# An antibody Fv against NADH-quinone oxidoreductase subunit F

The surface covered by this antibody fragment lay on NADH-quinone oxidoreductase subunit F from Bacillota, where helical segments met a short strand and its neighbouring loops. It combined exposed hydrophobic side chains with a pair of serines and several charged residues. All structures and binding changes described here were computational predictions rather than observations.

Target sequence: MIAIEVCVGSSCFLRGAEAVIRILQELVERHGVKAEVTLRGSFCMESCTQGVTIRIGPHLHRGVFPEQVPALFAREVLSELAGGGGEGGR

Starting Fv: VH: EVQLQESGPGLAKPSQTLSLTCSVTGSSITSDFWNWIRKFPGNKLEYMGYISGDGSTLYNPSLKSQISITRDTSKNHYYLQLNSVTTEDTATYYCARLRSSSTNFDVWGTGTTVTVSS VL: DIVLTQSPASLPVSLGQRATISCRASKSVSILYLNFLHWYQQKPGQPPKPLIYLGSKLQSGVPARFSGSGSGTDFTLNIHPVEEEDAATYYCQHTFNGRMTFGGGTKLEIK

Computed backbone of the complex, before any changes:
């Protein structure tokens, strides 16, 4: 189970958090990983001055723009699910 | 402890530019979002726009041709300028803070009433 | 922009009764089960005071007789039991899609 948290405080929401969330929802659906990924909003992230702050598992990503999300998802989510199968089951 | 206080002329004439000041104490305007809202006779509220801690602005589209929001960070003041006013701009004007980490206006000024009449 | 429609515009209510105020959005103001819909109370001669945020969360210092509910496009503010000090105008407001607008207001009057 990989947790994805998107900052939804005013700093991030006004900078595109809704679009980031919509793309993540679409990617989870298209790749059929709804049982392996949780997606939620959070207010407890560091503020950012550009882009959106996202946490994927233990890693914090600042300054994320919507067009970067597909590549980030492939790297941080899909790669982890494929390579981490030995500890799967949550 | 954070306080916002509006000041303005009280009266303005049609076609003039309305200029208002919000004085902020207890917090720096170089962080968070600093807003203008007005209340019309009849008690309807209208969101007007903000200036953010980094200086970027957002305006209500219905006001975009008239409105300018600026700031003076050394005085910790931010300003509303509304061009070419009409009697329809008669209102009580409020400044309000929206924190970067939150979603609603937590601190408001006391308001300043402006009457636009010939 | 998202239009917020409040009803009723005027709400006379007796002390101790329940007041129910509706706010309907023209488009959803919810994402990831978070409701970007807020309520304010404004008494005569005072600025608006935050009351409820994120649809249902009480602002610090607000009595438990105030509650908010709803999601998506339909939201409700409830006051039970109504007390004399609750006579005010109540506004809903959203912070969704990089925009902010207010509802038209509901004037609560004690009969």

Residues are numbered sequentially along each chain, not by an antibody convention, and those of the binder are marked VH or VL. In the starting model, VH covered target Ser10, Ser11, Leu14 and Arg15. VL lay across target Val8, Phe13, Glu18, Ile21 and the strand from Leu39 to Gly41, and both chains reached target Phe43. Each design was made from, and compared with, the running best, initially this starting Fv.

## CDR-L3 beside target Glu18

The binder bearing aspartate in place of VL Asn97 was predicted to engage the target more tightly than the starting Fv did. The asparagine had rested against target Glu18, whereas the aspartate gave up that contact and only grazed target Leu14. Two carboxylates would tend to keep apart, but the contacts did not explain the gain. This design became the running best.

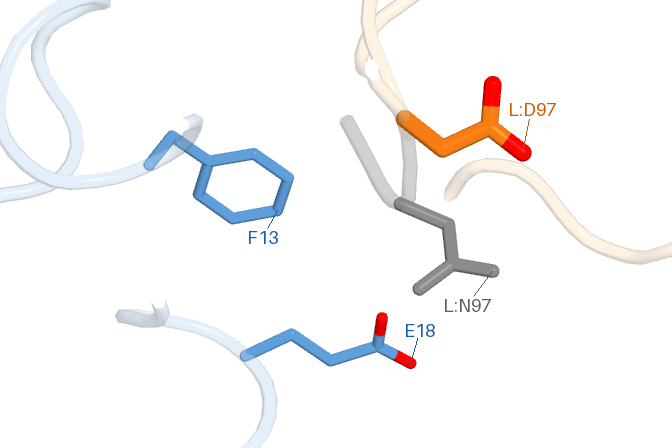
Aspartate (orange) in place of VL Asn97 (gray), with target Phe13 and Glu18 in blue. In every panel, a dashed line is a polar contact in that particular model; a bond that most other predictions lack is treated as absent in the text.

## CDR-H3 and the light-chain contacts around target Val8

Glycine in place of VH Ser100, together with phenylalanine in place of VL Leu54, brought predicted binding down relative to the running best. Glycine preserved the serine's backbone hydrogen bonds to target Ser10 and Ser11. In CDR-L2, the phenylalanine kept the leucine's contact with target Phe43 and also reached Val8. A more flexible loop or a crowded ring might have been responsible, but the two effects could not be separated.

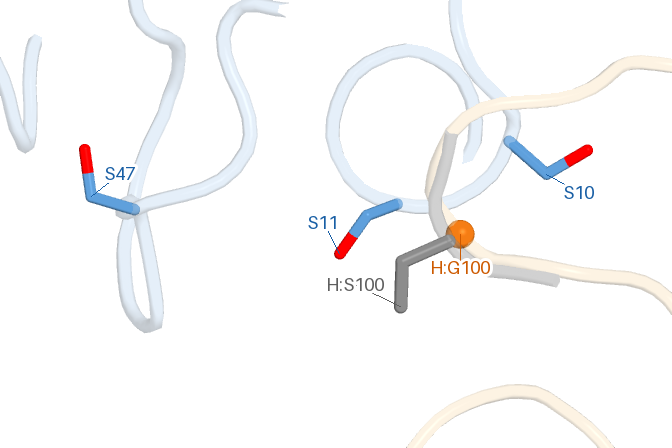
Glycine in place of VH Ser100, with target Ser10, Ser11 and Ser47.

Once glutamate stood in place of VH Ser100, computed affinity was about unchanged. The bonds to target Ser10 and Ser11 persisted, as was reasonable for links between main-chain atoms, and the longer side chain leaned on Ser11. That added contact brought no evident benefit, so serine was retained.

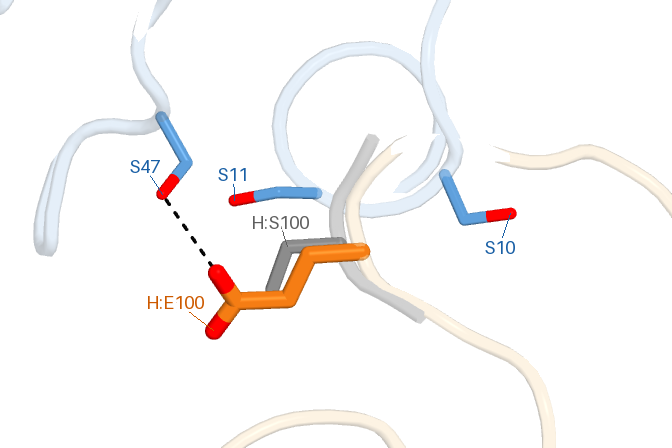
Glutamate in place of VH Ser100, with target Ser10, Ser11 and Ser47.

Following the introduction of proline in place of VH Leu98 and tyrosine in place of VL Phe36, the modelled complex was far less stable. The leucine had lain against target Ser10, and the phenylalanine against target Val8 and Phe13. No reliable binding arrangement emerged, leaving the new contacts unknown. Proline might have distorted CDR-H3, or the tyrosine hydroxyl might have fitted poorly. Neither was carried forward.

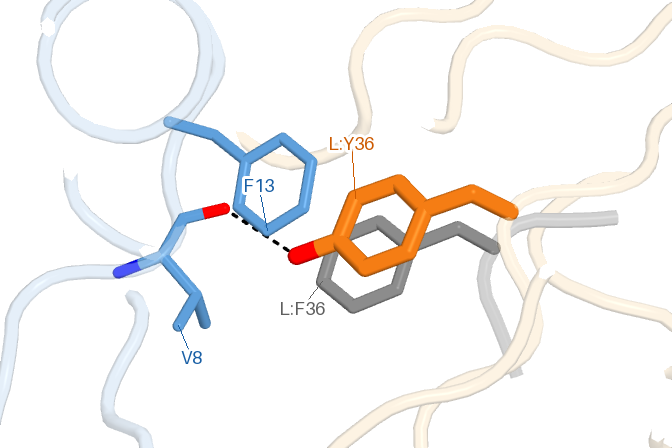
Tyrosine in place of VL Phe36, with target Val8 and Phe13.

The binder with phenylalanine in place of VL Leu34 was expected to hold the target about as tightly as the running best. Both side chains touched target Val8, Gly41 and Phe43. This patch apparently accepted either an aliphatic or an aromatic partner from CDR-L1, and leucine stayed.

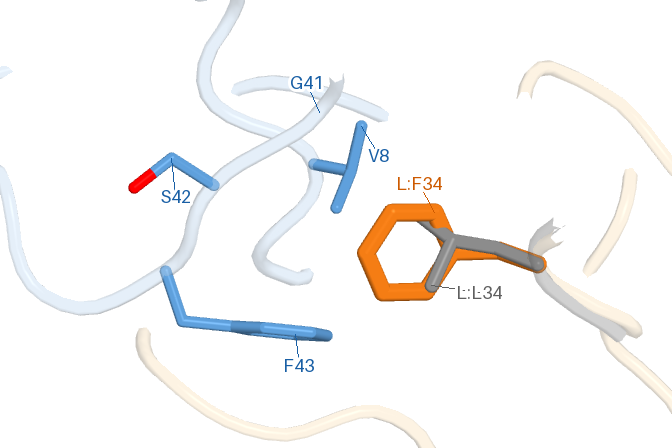
Phenylalanine in place of VL Leu34, with target Val8, Gly41, Ser42 and Phe43.

Leucine in place of VH Ser100 lowered predicted binding against the running best. Like glutamate, it maintained the backbone bonds to target Ser10 and Ser11 and added packing against Ser11. Since the same contacts gave different outcomes, polarity may have mattered: a hydrophobic side chain was perhaps less suited to the vicinity of these serines. The substitution was dropped.

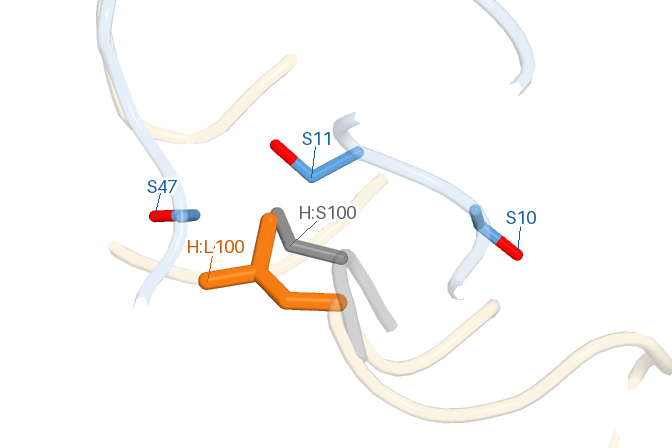
Leucine in place of VH Ser100, with target Ser10, Ser11 and Ser47.

## CDR-H1 over the target serines

With glutamine in place of VH Phe33, predicted affinity remained about level. The ring had covered target Ser10, Ser11 and Leu14, while glutamine touched only Ser10 and formed a hydrogen bond to it. The polar interaction may have compensated for the lost packing. The running best stood.

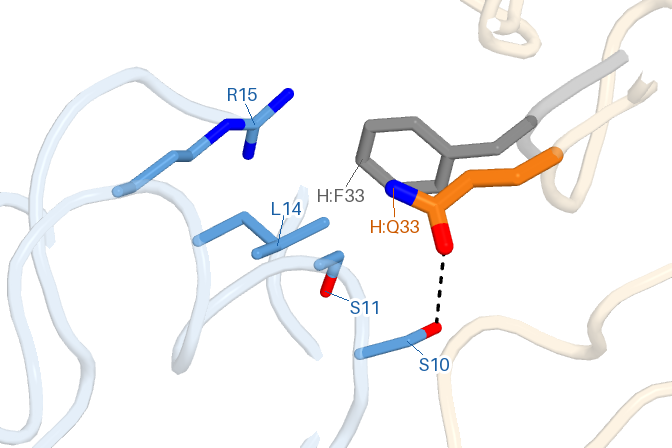
Glutamine in place of VH Phe33, with target Ser10, Ser11, Leu14 and Arg15.

After leucine was put in place of VH Phe33 and serine in place of VH Arg99, the computed complex was about equally stable. Leucine retained only the contact with target Ser10. The arginine had scarcely reached that residue, but the new serine made a backbone hydrogen bond to it.

Other contacts shifted as well. VH Ser100 lost its bond to target Ser11, and VH Ser102 its bonds to target Ser10, while VH Ser56 gained a hydrogen bond to target Arg15 and VH Thr103 settled against target Ser10. Gains and losses seemed to cancel, and neither substitution was kept.

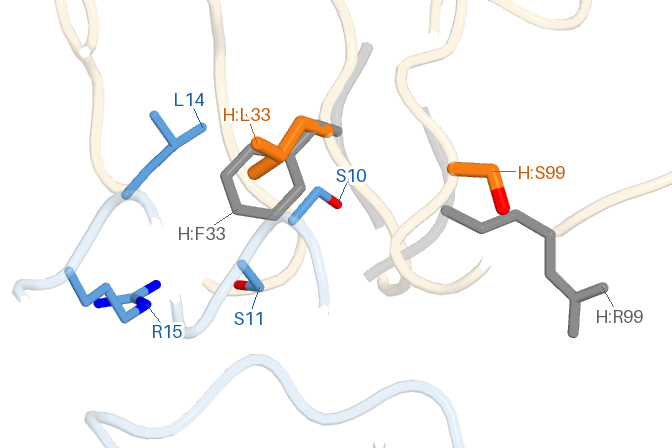
Leucine in place of VH Phe33 and serine in place of VH Arg99, with target Ser10, Ser11, Leu14 and Arg15.

## The loops facing target Phe13 and Phe43

The binder carrying serine in place of VH Thr103 and isoleucine in place of VL Phe96 was predicted to engage the target far less tightly than the running best. The threonine had touched target Phe43, and the phenylalanine target Phe13 and Glu18. The altered Fv could not be placed on the target with confidence. Removing a methyl group and an aromatic ring could have weakened packing at both sites, although their shares were unknown. Both original residues stayed.

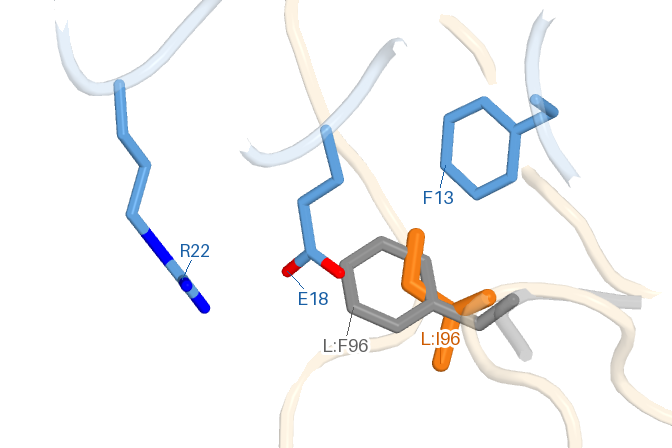
Isoleucine in place of VL Phe96, with target Phe13, Glu18 and Arg22.

Histidine in place of VL Phe96, on its own, took computed binding down. It remained against target Glu18 and formed a hydrogen bond to it, but lost target Phe13, which VL Thr95 now contacted. VL Asp97 gained a backbone hydrogen bond to target Glu18 while bringing their negative charges close, and VL Ile31 lost its contact with target Arg22. The new bonds apparently did not make up for the lost packing and added repulsion, so phenylalanine was retained.

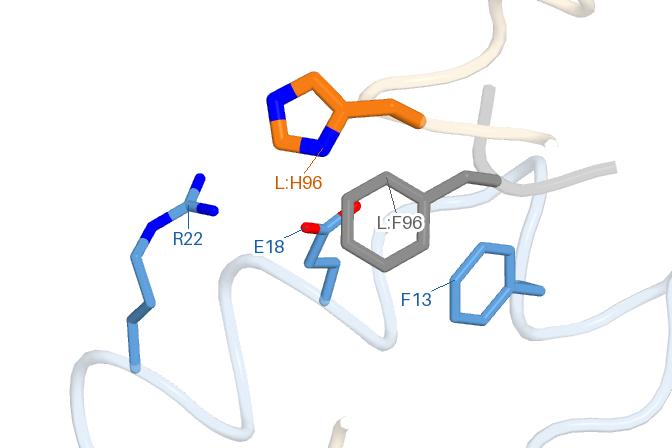
Histidine in place of VL Phe96, with target Phe13, Glu18 and Arg22.

Once tryptophan was in place of VL Leu54, expected affinity was much lower. Leucine had fitted against target Phe43, but no dependable structure of the complex was obtained with tryptophan. The indole was possibly too bulky for the site, which would also agree with the earlier design containing phenylalanine there. It was not adopted.

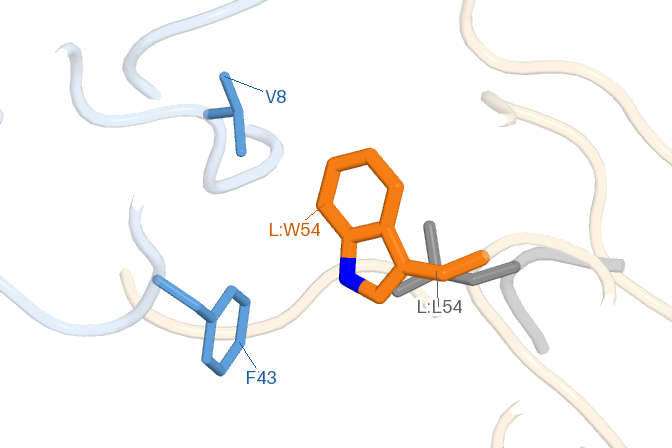
Tryptophan in place of VL Leu54, with target Val8 and Phe43.

Following the introduction of glutamate in place of VL Tyr33 and arginine in place of VL Phe36, the modelled complex was more stable. VL position 33 made no consistent target contact before or after. At VL position 36, the ring had packed against target Val8 and Phe13; arginine kept the Phe13 contact and formed a hydrogen bond to the Val8 backbone.

Arginine can lay its long side chain against a ring while donating a hydrogen bond to a carbonyl, which offered a plausible explanation. Neither substitution was tested alone, however, so the gain belonged to the pair. Both joined VL Asp97 in the new running best.

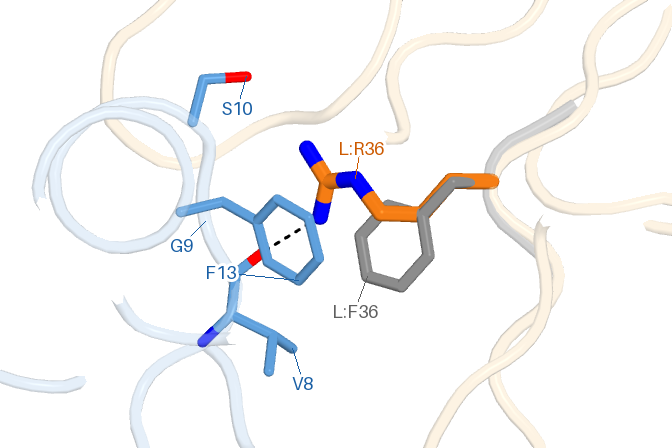
Arginine in place of VL Phe36, with target Val8, Gly9, Ser10 and Phe13.

The binder bearing isoleucine in place of VL Thr95 was predicted to hold the target less tightly than this running best. Threonine had only brushed target Phe13, and isoleucine made similarly marginal contacts with Ser10, Phe13 and Leu14. Meanwhile VL Asp97 came close to target Glu18. The larger side chain thus seemed to offer little packing to offset a likely repulsion, and it was discarded.

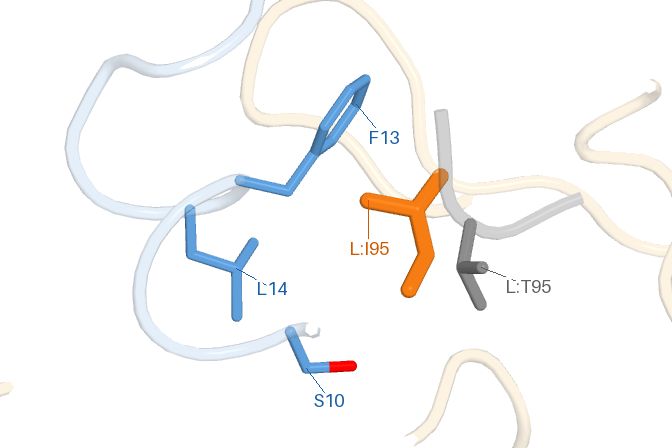
Isoleucine in place of VL Thr95, with target Ser10, Phe13 and Leu14.

Tryptophan in place of VL Leu54, now alongside VL Glu33 and Arg36, sent predicted binding far below that of the running best. This time its contacts could be read: the indole touched target Val8 as well as the leucine's partner, Phe43. VH Thr103 lost target Phe43 and gained a backbone hydrogen bond to target Ser10, while VH Ser100 lost its own bond to that serine. VL Asp97 also approached target Glu18. Bulk in CDR-L2 appeared to disturb neighbouring CDR-H3, and leucine again stayed.

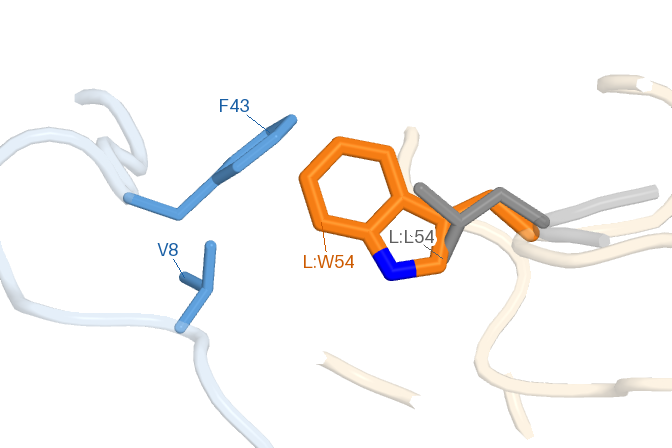
Tryptophan in place of VL Leu54, shown with target Val8 and Phe43.

## The CDR-H3 backbone along target Ser10 and Ser11

With glutamate in place of VH Ser100 and glycine in place of VH Ser102, computed affinity was essentially unchanged. Glutamate again kept the backbone bonds to target Ser10 and Ser11 and rested against Ser11. Glycine preserved the bonds that VH Ser102 had made to target Ser10, suggesting that the binder's hydroxyl there was dispensable. The running best was left as it was.

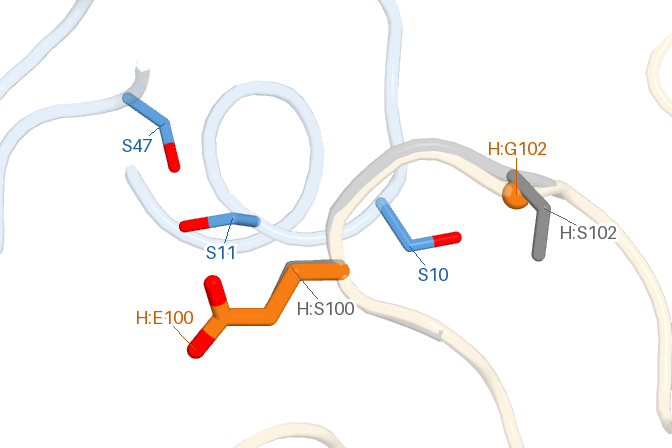
Glutamate in place of VH Ser100 and glycine in place of VH Ser102, with target Ser10, Ser11 and Ser47.

## The interface as a whole

The best design overall carried glutamate in place of VL Tyr33, arginine in place of VL Phe36 and aspartate in place of VL Asn97, with VH unaltered. Its predicted binding was far better than that of the starting Fv, although confidence in the modelled interface was moderate.

Final Fv: VH: EVQLQESGPGLAKPSQTLSLTCSVTGSSITSDFWNWIRKFPGNKLEYMGYISGDGSTLYNPSLKSQISITRDTSKNHYYLQLNSVTTEDTATYYCARLRSSSTNFDVWGTGTTVTVSS VL: DIVLTQSPASLPVSLGQRATISCRASKSVSILELNRLHWYQQKPGQPPKPLIYLGSKLQSGVPARFSGSGSGTDFTLNIHPVEEEDAATYYCQHTFDGRMTFGGGTKLEIK

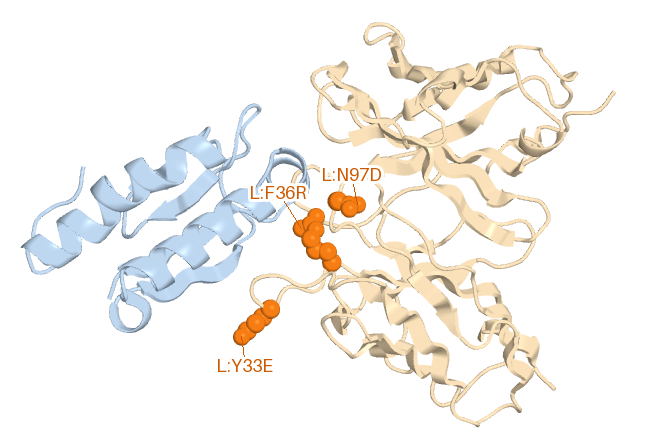
The whole final complex, with the target pale blue, the binder pale orange and the side chains that differ from the start as orange spheres.

In the light chain, the predictions favored hydrophobic packing supplemented by a hydrogen bond to the target backbone. Target Phe13 was served by the aromatic VL Phe96 and by VL Arg36, which also bonded to target Val8 and was favored in combination with VL Glu33. Near target Phe43, leucine was preferred at VL 54, while VL 34 accepted leucine or phenylalanine. Aspartate outperformed asparagine at VL 97 for reasons that remained unclear. The aliphatic VL Ile31 and Leu32 covered target Ile21 but were never varied.

In the heavy chain, the modelled interface relied on CDR-H3 backbone bonds to target Ser10 and Ser11, with serine or glutamate suitable at VH 100. VH 33 tolerated either a ring or a polar amide, and the unvaried VH Asp54 supplied a salt bridge to target Arg15. The predictions disfavored tryptophan at VL 54, leucine at VH 100, histidine at VL 96 and isoleucine at VL 95. They also weighed strongly against pairing VH Pro98 with VL Tyr36, or VH Ser103 with VL Ile96, and suggested avoiding changes that drew VL Asp97 toward the like charge of target Glu18.